The target is a predicted Rossmann fold nucleotide-binding protein from bacteria, and the binder is a nanobody.

Target sequence: MGGGESAPPEDCAAAYRLGQLIAEEGWVLLNGGRPAGIMEASAKGAKDRGGLTIGILPGNSARHASKYIDIPVVTGMGDARNVINVLTSDAVVALPGKGGTISEVALALKNGKKVVLLNFDPGKIFETYRESGLLRNAGSPEEAVKIIRNEFCSGDRGGRPAEVVKK

Starting nanobody sequence: QVQLVESGGGLVQVGGSLRLSCVVSGSFSSNNPMGWYRQAPGKRREMVADIPLGGRLLYAGSVKGRFTISRDNAKKTSYLQMNNVKPEDTGVYYCRLYNGRIYWGQGTQVTVSS

Structure prediction before any mutation:
């Protein structure tokens, strides 16, 4: 049972819009690649705008990838593949999720990756990372992209990966 | 060094047909994702049809059943067969190829007249 299967419609709408904006910036969308919830919605959004989509899949076959993934990367690592997503990303956007999402955020922050929480409140567990400037909050996909463009990316924008962390 | 050249655009009457071609010069593999995108006046570029890695065809809802994407790998060519065209199909059509990065053609104009 993977994450994202039962994402609320509003979170999927935000993911779709986020995908569109990532593509419009010329950034690469990187996610878990499965045809479920946040992952499918964000990939569809990016693809609709001609962006590049990369899926880091948990299983051993590309047959299970969302149809909106340009480049399926087969790992066979299950949930452990999230390390690849995090380490490859230049910035991470996390939408509302449970323990799996929280663990991915923690992994990103531990590895010095910049994280935007999009309509997601994990409580106080990451407050020291807000103080260091690694962790920011956004109330909309547009705000999330603005934060990444203006605060996380020091003028290096074209072709760089961005990740939508599933919940 | 990869270049994409679209051809086959022009004027077409409502309900008519048109076939667009995109020839790739330079490096090309049968596994390279290819697609067709269009930009109507005043709008952003949008997907029309796409062949991602693995070959499962994608179509925009507005063109499904009317347009067909295909490729001829020996000729390094992608095709978009446009049937039963409508005024809203008017725009500049761009070929897209992923080969280490995204490449775009210069575009070919399609104008649907009533």
């Amino acid at each position: 049972m993977g994450g994202g299967e039962s994402a609320p419609p509003e979170d999927c709408a935000a993911a779709y819009r986020l995908g569109q904006l990532i593509a419009e910036e010329g950034w690469v969308l990187l996610n878990g690649g499965r045809p479920a919830g946040i992952m499918e919605a964000s990939a569809k959004g990016a693809k609709d705008r001609g962006g590049l989509t990369i899926g880091i899949l948990p299983g051993n076959s590309a047959r299970h990838a969302s149809k909106y993934i340009d480049i399926p990367v087969v790992t066979g690592m299950g949930d452990a593949r999230n390390v690849i997503n995090v380490l490859t990303s230049d910035a991470v956007v996390a939408l509302p999720g449970k323990g799996g999402t929280i663990s991915e955020v923690a992994l990103a922050l531990k590895n010095g990756k910049k994280v935007v929480l999009l309509n997601f409140d994990p409580g106080k567990i990451f407050e020291t990372y807000r103080e260091s400037g690694l962790l920011r909050n956004a109330g909309s996909p547009e705000e999330a992209v603005k934060i990444i463009r203006n605060e996380f990316c020091s003028g290096d924008r074209g072709g760089r990966p961005a990740e939508v962390v599933k919940k | 060094q990869v270049q994409l050249v679209e051809s086959g655009g022009g004027l077409v009457q409502v309900g008519g047909s048109l076939r667009l071609s995109c020839v790739v010069s330079g490096s090309f593999s049968s596994n390279n994702p290819m697609g067709w995108y269009r930009q109507a006046p005043g709008k952003r570029r949008e997907m029309v049809a796409d062949i991602p890695l693995g070959g499962r065809l994608l179509y925009a809802g507005s063109v499904k059943g009317r347009f067909t994407i295909s490729r001829d790998n020996a000729k390094k060519t992608s095709y978009l067969q446009m049937n039963n065209v409508k005024p809203e199909d008017t725009g500049v059509y761009y070929c897209r190829l992923y080969n280490g990065r995204i490449y775009w053609g210069q575009g070919t104009q399609v104008t649907v007249s009533s």

Residues are numbered sequentially along each chain as shown. Every structure and every binding outcome described here is a computed prediction; nothing has been measured in a laboratory.

The first design carries two mutations to the starting nanobody: glutamate in place of Asp50, in CDR2, and phenylalanine in place of Ile102, in CDR3. In the starting model, the binder's Asp50 lies against the target's Lys47 and forms a salt bridge with it, though it also sits near the target's Asp70, a like charge. The binder's Ile102 packs on the target's Leu52. The pair is strongly disfavored by the calculation, and the incumbent stays. The model finds no dependable placement for the new side chains. Both are larger than the ones they replace, so a lack of room is a plausible reason, but the design can't say which mutation does the harm.

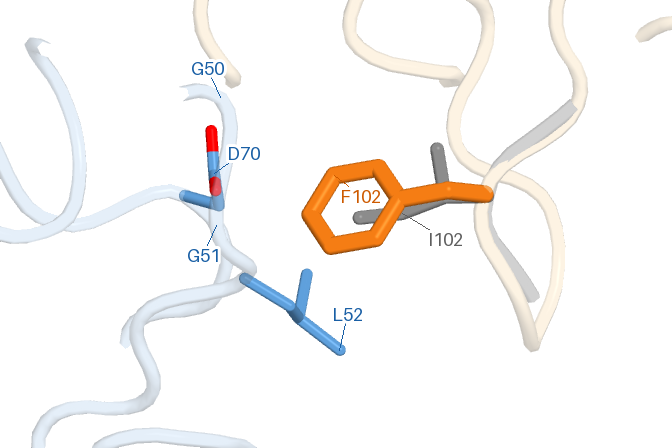
Phenylalanine (orange) in place of the binder's Ile102 (gray), laid onto the earlier design's pose, with target residues Gly50, Gly51, Leu52 and Asp70 in blue. Here and below, any dashes link polar atoms that lie close in one sampled model; the text counts only contacts that most of the models share.

Next comes a single mutation in CDR3, phenylalanine in place of Tyr98. The tyrosine rests on two greasy target residues, Leu52 and Ile71. This design is neither favored nor disfavored by the calculation, so the incumbent is kept. Phe98 touches the same two residues. The mutation removes only a hydroxyl group, which suggests that this group adds little here.

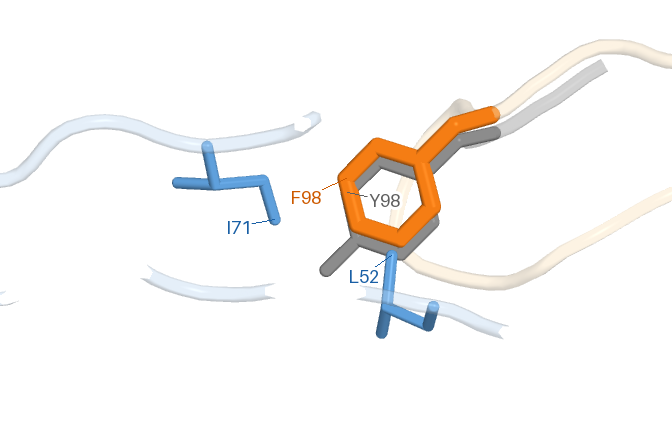
Phenylalanine in place of the binder's Tyr98, with target residues Leu52 and Ile71.

The third design puts asparagine in place of Arg96, also in CDR3. This arginine does several jobs at once: its side chain hydrogen-bonds to the backbone of the target's Gly50 and Gly51, and it forms a salt bridge with the target's Asp70. It also sits near Lys47, whose matching charge should count against it. The calculation strongly disfavors the change, and Arg96 stays. No reliable contacts can be read for Asn96. Asparagine is shorter and uncharged, so it can't replace the salt bridge, and that is the likely cost.

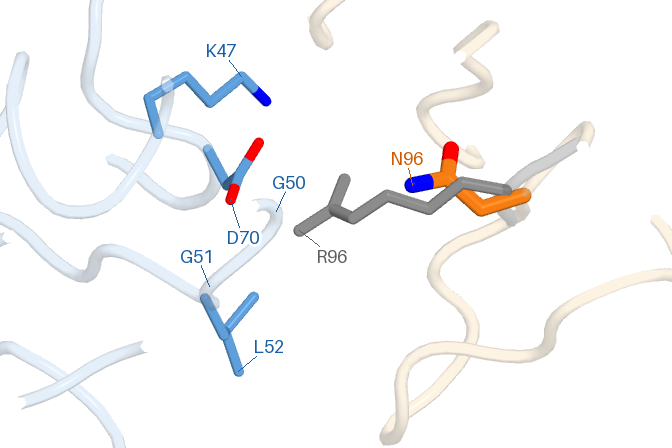
Asparagine in place of the binder's Arg96, laid onto the earlier design's pose, with target residues Lys47, Gly50, Gly51, Leu52 and Asp70.

Two CDR2 mutations follow together: asparagine in place of Asp50 and isoleucine in place of Leu53. Asp50 holds its salt bridge with the target's Lys47, while Leu53 packs on the target's Pro72. The pair is strongly disfavored by the calculation and is dropped. Again the model gives no trustworthy pose for either new residue. Asparagine is close to aspartate in size but has no charge, so losing the attraction to Lys47 is a reasonable suspect. The part played by Ile53 stays unknown.

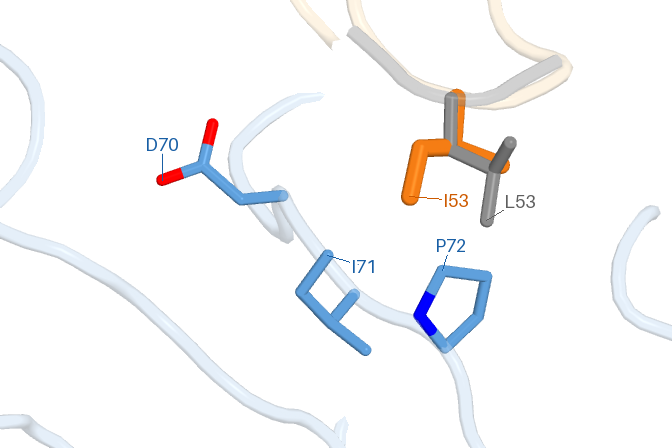
Isoleucine in place of the binder's Leu53, laid onto the earlier design's pose, with target residues Asp70, Ile71 and Pro72.

Position 98 returns with a more drastic mutation, alanine in place of Tyr98. This removes the whole aromatic ring that lies on the target's Leu52 and Ile71. The design is favored by the calculation, by a plain margin, and becomes the incumbent. Ala98 now sits against the target's Asp70, and the binder's Arg56 is no longer close to the like-charged Lys67. A small residue may simply suit this spot better than a bulky ring, even though it gives up greasy contact.

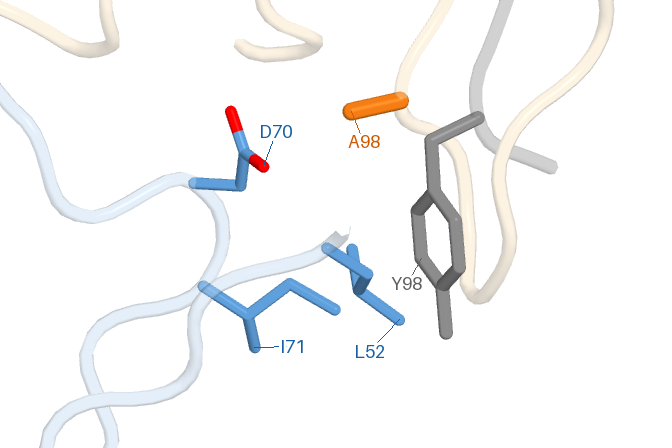
Alanine in place of the binder's Tyr98, with target residues Leu52, Asp70 and Ile71.

With Ala98 in place, the next mutation is arginine in place of Ile102, the CDR3 residue that packs on the target's Leu52. The calculation disfavors it, plainly though not severely, and Ile102 remains. On contacts alone this is surprising: Arg102 reaches Gly26, Gly51 and Leu52 of the target and hydrogen-bonds to the backbone of Gly26. However, Arg56 is again close to Lys67. One possible reason is that a charged side chain is a poor match for greasy Leu52, a cost the added contacts don't repay.

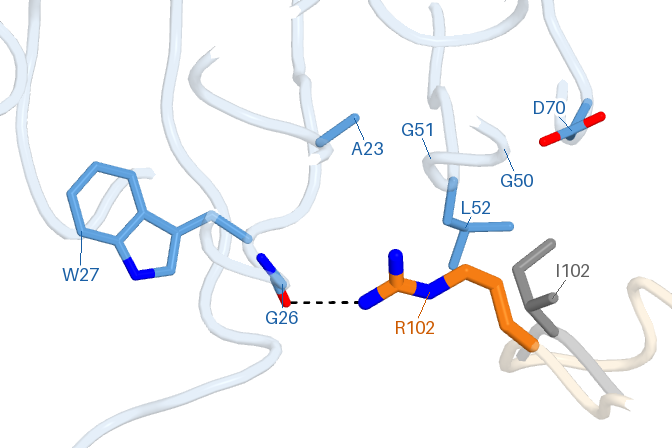
Arginine in place of the binder's Ile102, with target residues Ala23, Gly26, Trp27, Gly50, Gly51, Leu52 and Asp70.

Isoleucine in place of Asp50 then tests that CDR2 position alone. The aspartate still packs on the target's Lys47 and pairs with its charge. The design is strongly disfavored by the calculation, and the incumbent keeps Asp50. The modelled interface is too uncertain to assign contacts to Ile50. A greasy side chain can't answer the positive charge of Lys47, which probably explains much of the loss.

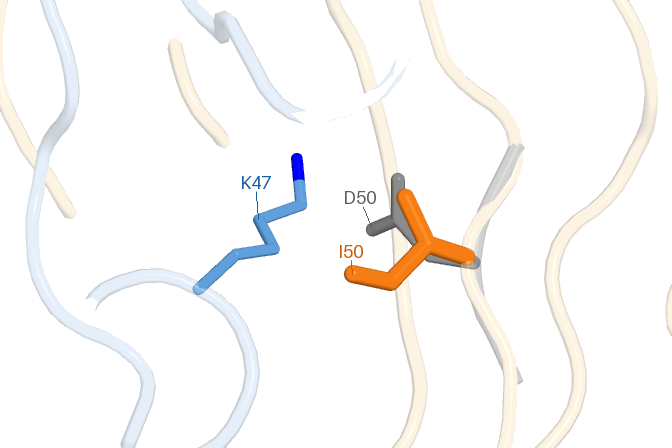
Isoleucine in place of the binder's Asp50, laid onto the earlier design's pose, with target residue Lys47.

The following design makes a subtle mutation, leucine in place of Ile102. Both side chains are greasy and equal in size; only the branching differs. Isoleucine touches the target's Leu52. The leucine version is favored by the calculation, again plainly, and is carried forward. Leu102 packs on Gly51 as well as Leu52, so its shape may fit this small patch a little better.

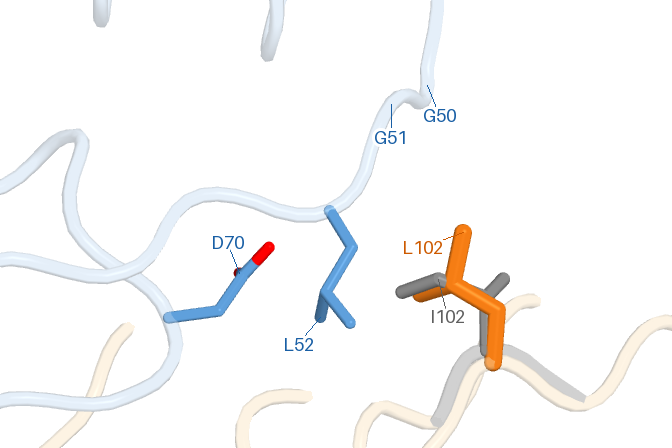
Leucine in place of the binder's Ile102, with target residues Gly50, Gly51, Leu52 and Asp70.

Now two loops change at once: tyrosine in place of Pro33, in CDR1, and asparagine in place of Leu58, in CDR2. Pro33 packs on the target's Asp70, and Leu58 on the target's Lys67 and Tyr68. The calculation strongly disfavors the combination, and it is set aside. Neither new residue has a position the model can support. Tyrosine is much bulkier than proline, and asparagine swaps a greasy side chain for a polar one; either could be at fault.

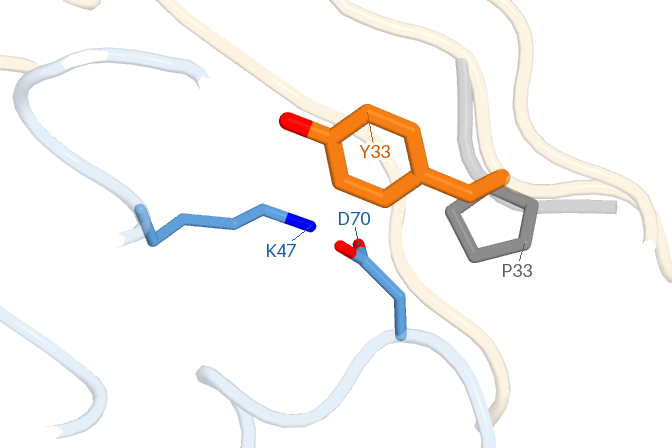
Tyrosine in place of the binder's Pro33, laid onto the earlier design's pose, with target residues Lys47 and Asp70.

Another pair falls in CDR3: serine in place of Arg96 and lysine in place of Ala98. Arg96 still holds the backbone of Gly50 and Gly51 and the charge of Asp70 on the target, while Ala98 rests against that same Asp70. The pair moves the positive charge from one position to the other. It is strongly disfavored by the calculation, so both original residues stay. No clear set of contacts emerges. Apparently a lysine at 98 does not make up for the missing arginine at 96, though the two effects can't be separated.

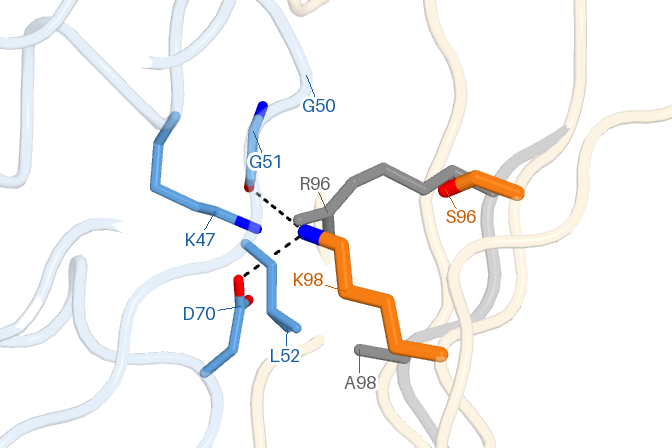
Serine in place of the binder's Arg96 and lysine in place of Ala98, with target residues Lys47, Gly50, Gly51, Leu52 and Asp70.

The next design combines phenylalanine in place of Leu58 with threonine in place of Arg101. Leu58 packs on the target's Lys67 and Tyr68; Arg101, in CDR3, only grazes Leu52. The outcome is strongly disfavored by the calculation, and the incumbent is unchanged. The model is unsure where either new side chain goes. Phe58 is larger and may crowd its surroundings, but with Arg101 also altered, that remains a guess.

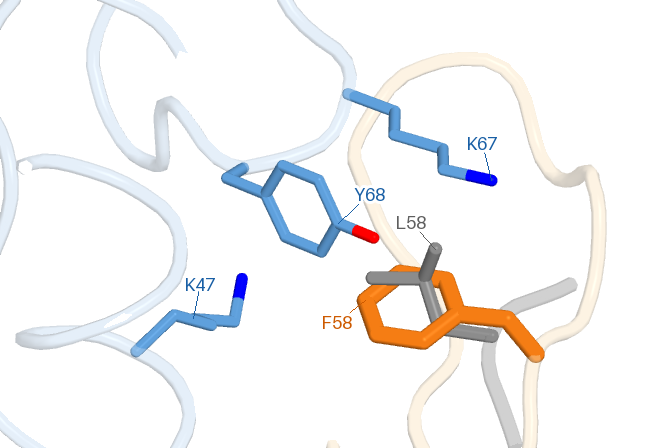
Phenylalanine in place of the binder's Leu58, with target residues Lys47, Lys67 and Tyr68.

Two residues at the edge of the interface change next: methionine in place of Pro52, in CDR2, and serine in place of Gly100, in CDR3. Pro52 makes only glancing contact with the target's Lys67, and Gly100 does the same with Ile71. This design is strongly favored by the calculation and becomes the incumbent. Met52 packs on Lys47, Leu58 now reaches Lys47 too, and Arg56 packs on Lys67. Ser100 still just brushes Ile71, and Leu102 gives up Gly51. Methionine's longer side chain offers more surface for contact, a likely part of the gain, though the pair was tested together.

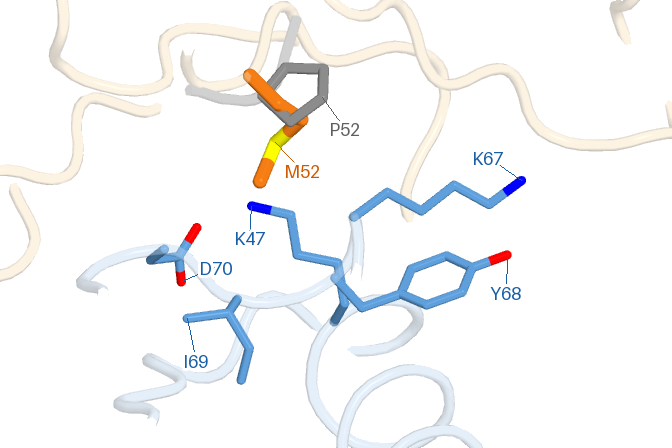
Methionine in place of the binder's Pro52, with target residues Lys47, Lys67, Tyr68, Ile69 and Asp70.

Tryptophan in place of Leu53 is the next mutation, at the CDR2 position that packs on the target's Pro72. The calculation puts it level with the incumbent, which therefore stays. Trp53 keeps Pro72, adds Ala62 and Arg63, and hydrogen-bonds to the backbone of Ile69. The contacts don't explain why so much extra touching brings no predicted benefit.

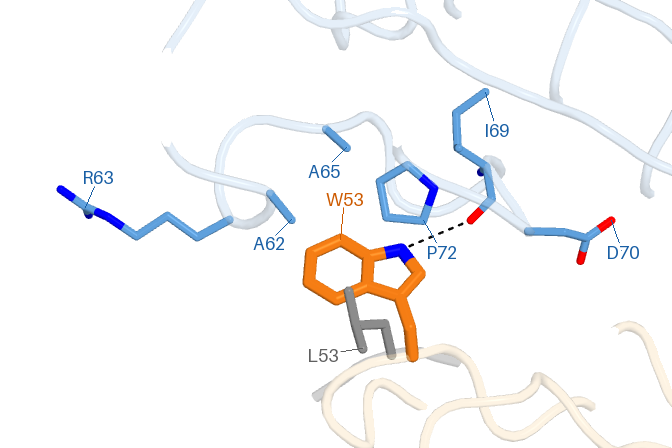
Tryptophan in place of the binder's Leu53, with target residues Ala62, Arg63, Ala65, Ile69, Asp70 and Pro72.

A further design pairs tyrosine in place of Ala98 with isoleucine in place of Leu102, restoring the starting residues at both positions. Ala98 touches the target's Asp70 and Leu102 touches Leu52. The pair is strongly disfavored by the calculation, and Ala98 and Leu102 are retained. Tyr98 returns to Leu52 and Ile71, Ile102 still packs on Leu52, and Arg56 gains a hydrogen bond to the backbone of Lys67, but Pro33 loses Asp70. The result agrees with the two earlier single mutations, and the bulk of Tyr98 may again be a burden.

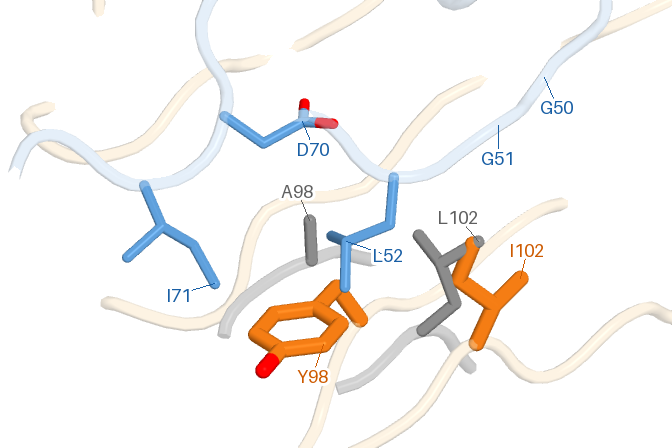
Tyrosine in place of the binder's Ala98 and isoleucine in place of Leu102, with target residues Gly50, Gly51, Leu52, Asp70 and Ile71.

Leu58 is then changed alone, to tryptophan. The leucine packs on Lys47, Lys67 and Tyr68 of the target. The mutation is strongly disfavored by the calculation, and leucine stays. Trp58 merely skims Asp48 and Tyr68. Met52 shifts onto Lys67 and Tyr68, Asp50 no longer packs on Lys47, and Arg44 comes near the like-charged Arg49. The large ring probably doesn't fit where leucine does, disturbing its neighbors.

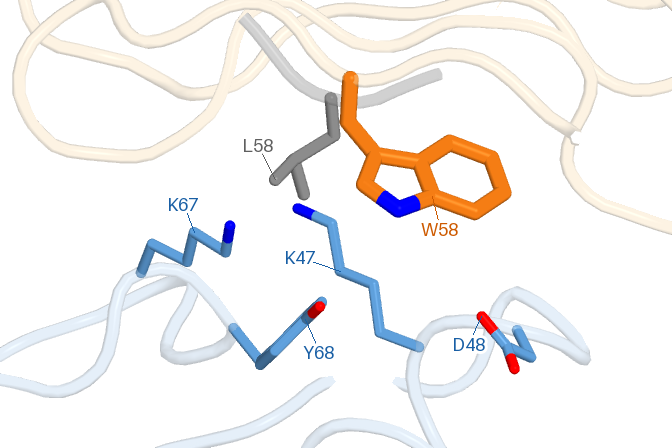
Tryptophan in place of the binder's Leu58, with target residues Lys47, Asp48, Lys67 and Tyr68.

One more design joins isoleucine in place of Leu57 with glycine in place of Ser100. Leu57, in CDR2, has no steady contact with the target, and Ser100 only brushes Ile71. The calculation sees no real difference, and the incumbent is kept. Both contact patterns stay as they were, which fits two positions of little weight. It also hints that Met52, rather than Ser100, brought most of the earlier gain, unless Ile57 hides a loss.

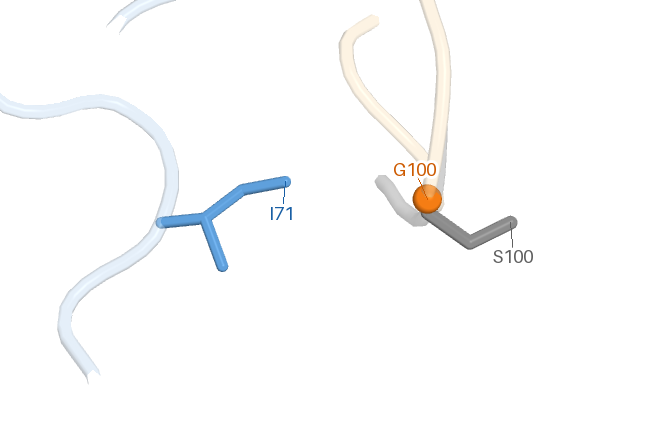
Glycine in place of the binder's Ser100, with target residue Ile71.

The best design overall is therefore the one that added Met52 and Ser100 to Ala98 and Leu102. It is strongly favored by the calculation over the starting nanobody, and its interface is modelled with confidence.

Final nanobody sequence: QVQLVESGGGLVQVGGSLRLSCVVSGSFSSNNPMGWYRQAPGKRREMVADIMLGGRLLYAGSVKGRFTISRDNAKKTSYLQMNNVKPEDTGVYYCRLANSRLYWGQGTQVTVSS

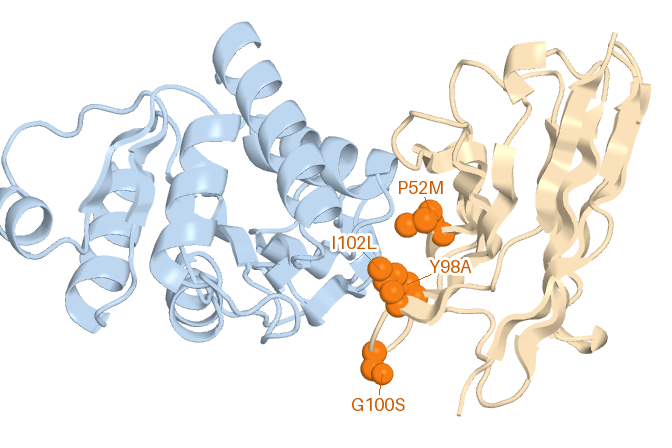
The whole final complex, with the target in pale blue, the binder in pale orange, and the side chains that differ from the start as orange spheres.

What do the predictions favor against this target? First, charges that match. Position 50 wants aspartate facing the target's Lys47: isoleucine alone is strongly disfavored, and glutamate and asparagine fare as badly, though each was tested with a second mutation. Position 96 wants arginine, long and positive, for Asp70 and the backbone of Gly50 and Gly51; asparagine alone fails there, and so does serine when paired with Lys98.

Second, greasy side chains of the right size. Position 58 favors leucine over tryptophan, and probably over phenylalanine and asparagine, which were tested only in pairs. Position 102 favors leucine over isoleucine against Leu52, and arginine is worse than isoleucine. Position 98 favors small alanine over tyrosine, while phenylalanine is no better than tyrosine. Methionine at 52 looks helpful, with some doubt because Ser100 arrived with it.

Other positions are more forgiving or less certain. Position 53 accepts leucine or tryptophan equally, and positions 57 and 100 seem to matter little. Pro33 is best left alone until tyrosine is tried there by itself. The framework contacts, including Arg44's salt bridge with the target's Glu24, were never varied, so their importance is untested. Above all, the predictions warn against removing the charges at 50 and 96, against forcing bulk into 58 or 98, and against treating a longer list of contacts as proof of a better binder.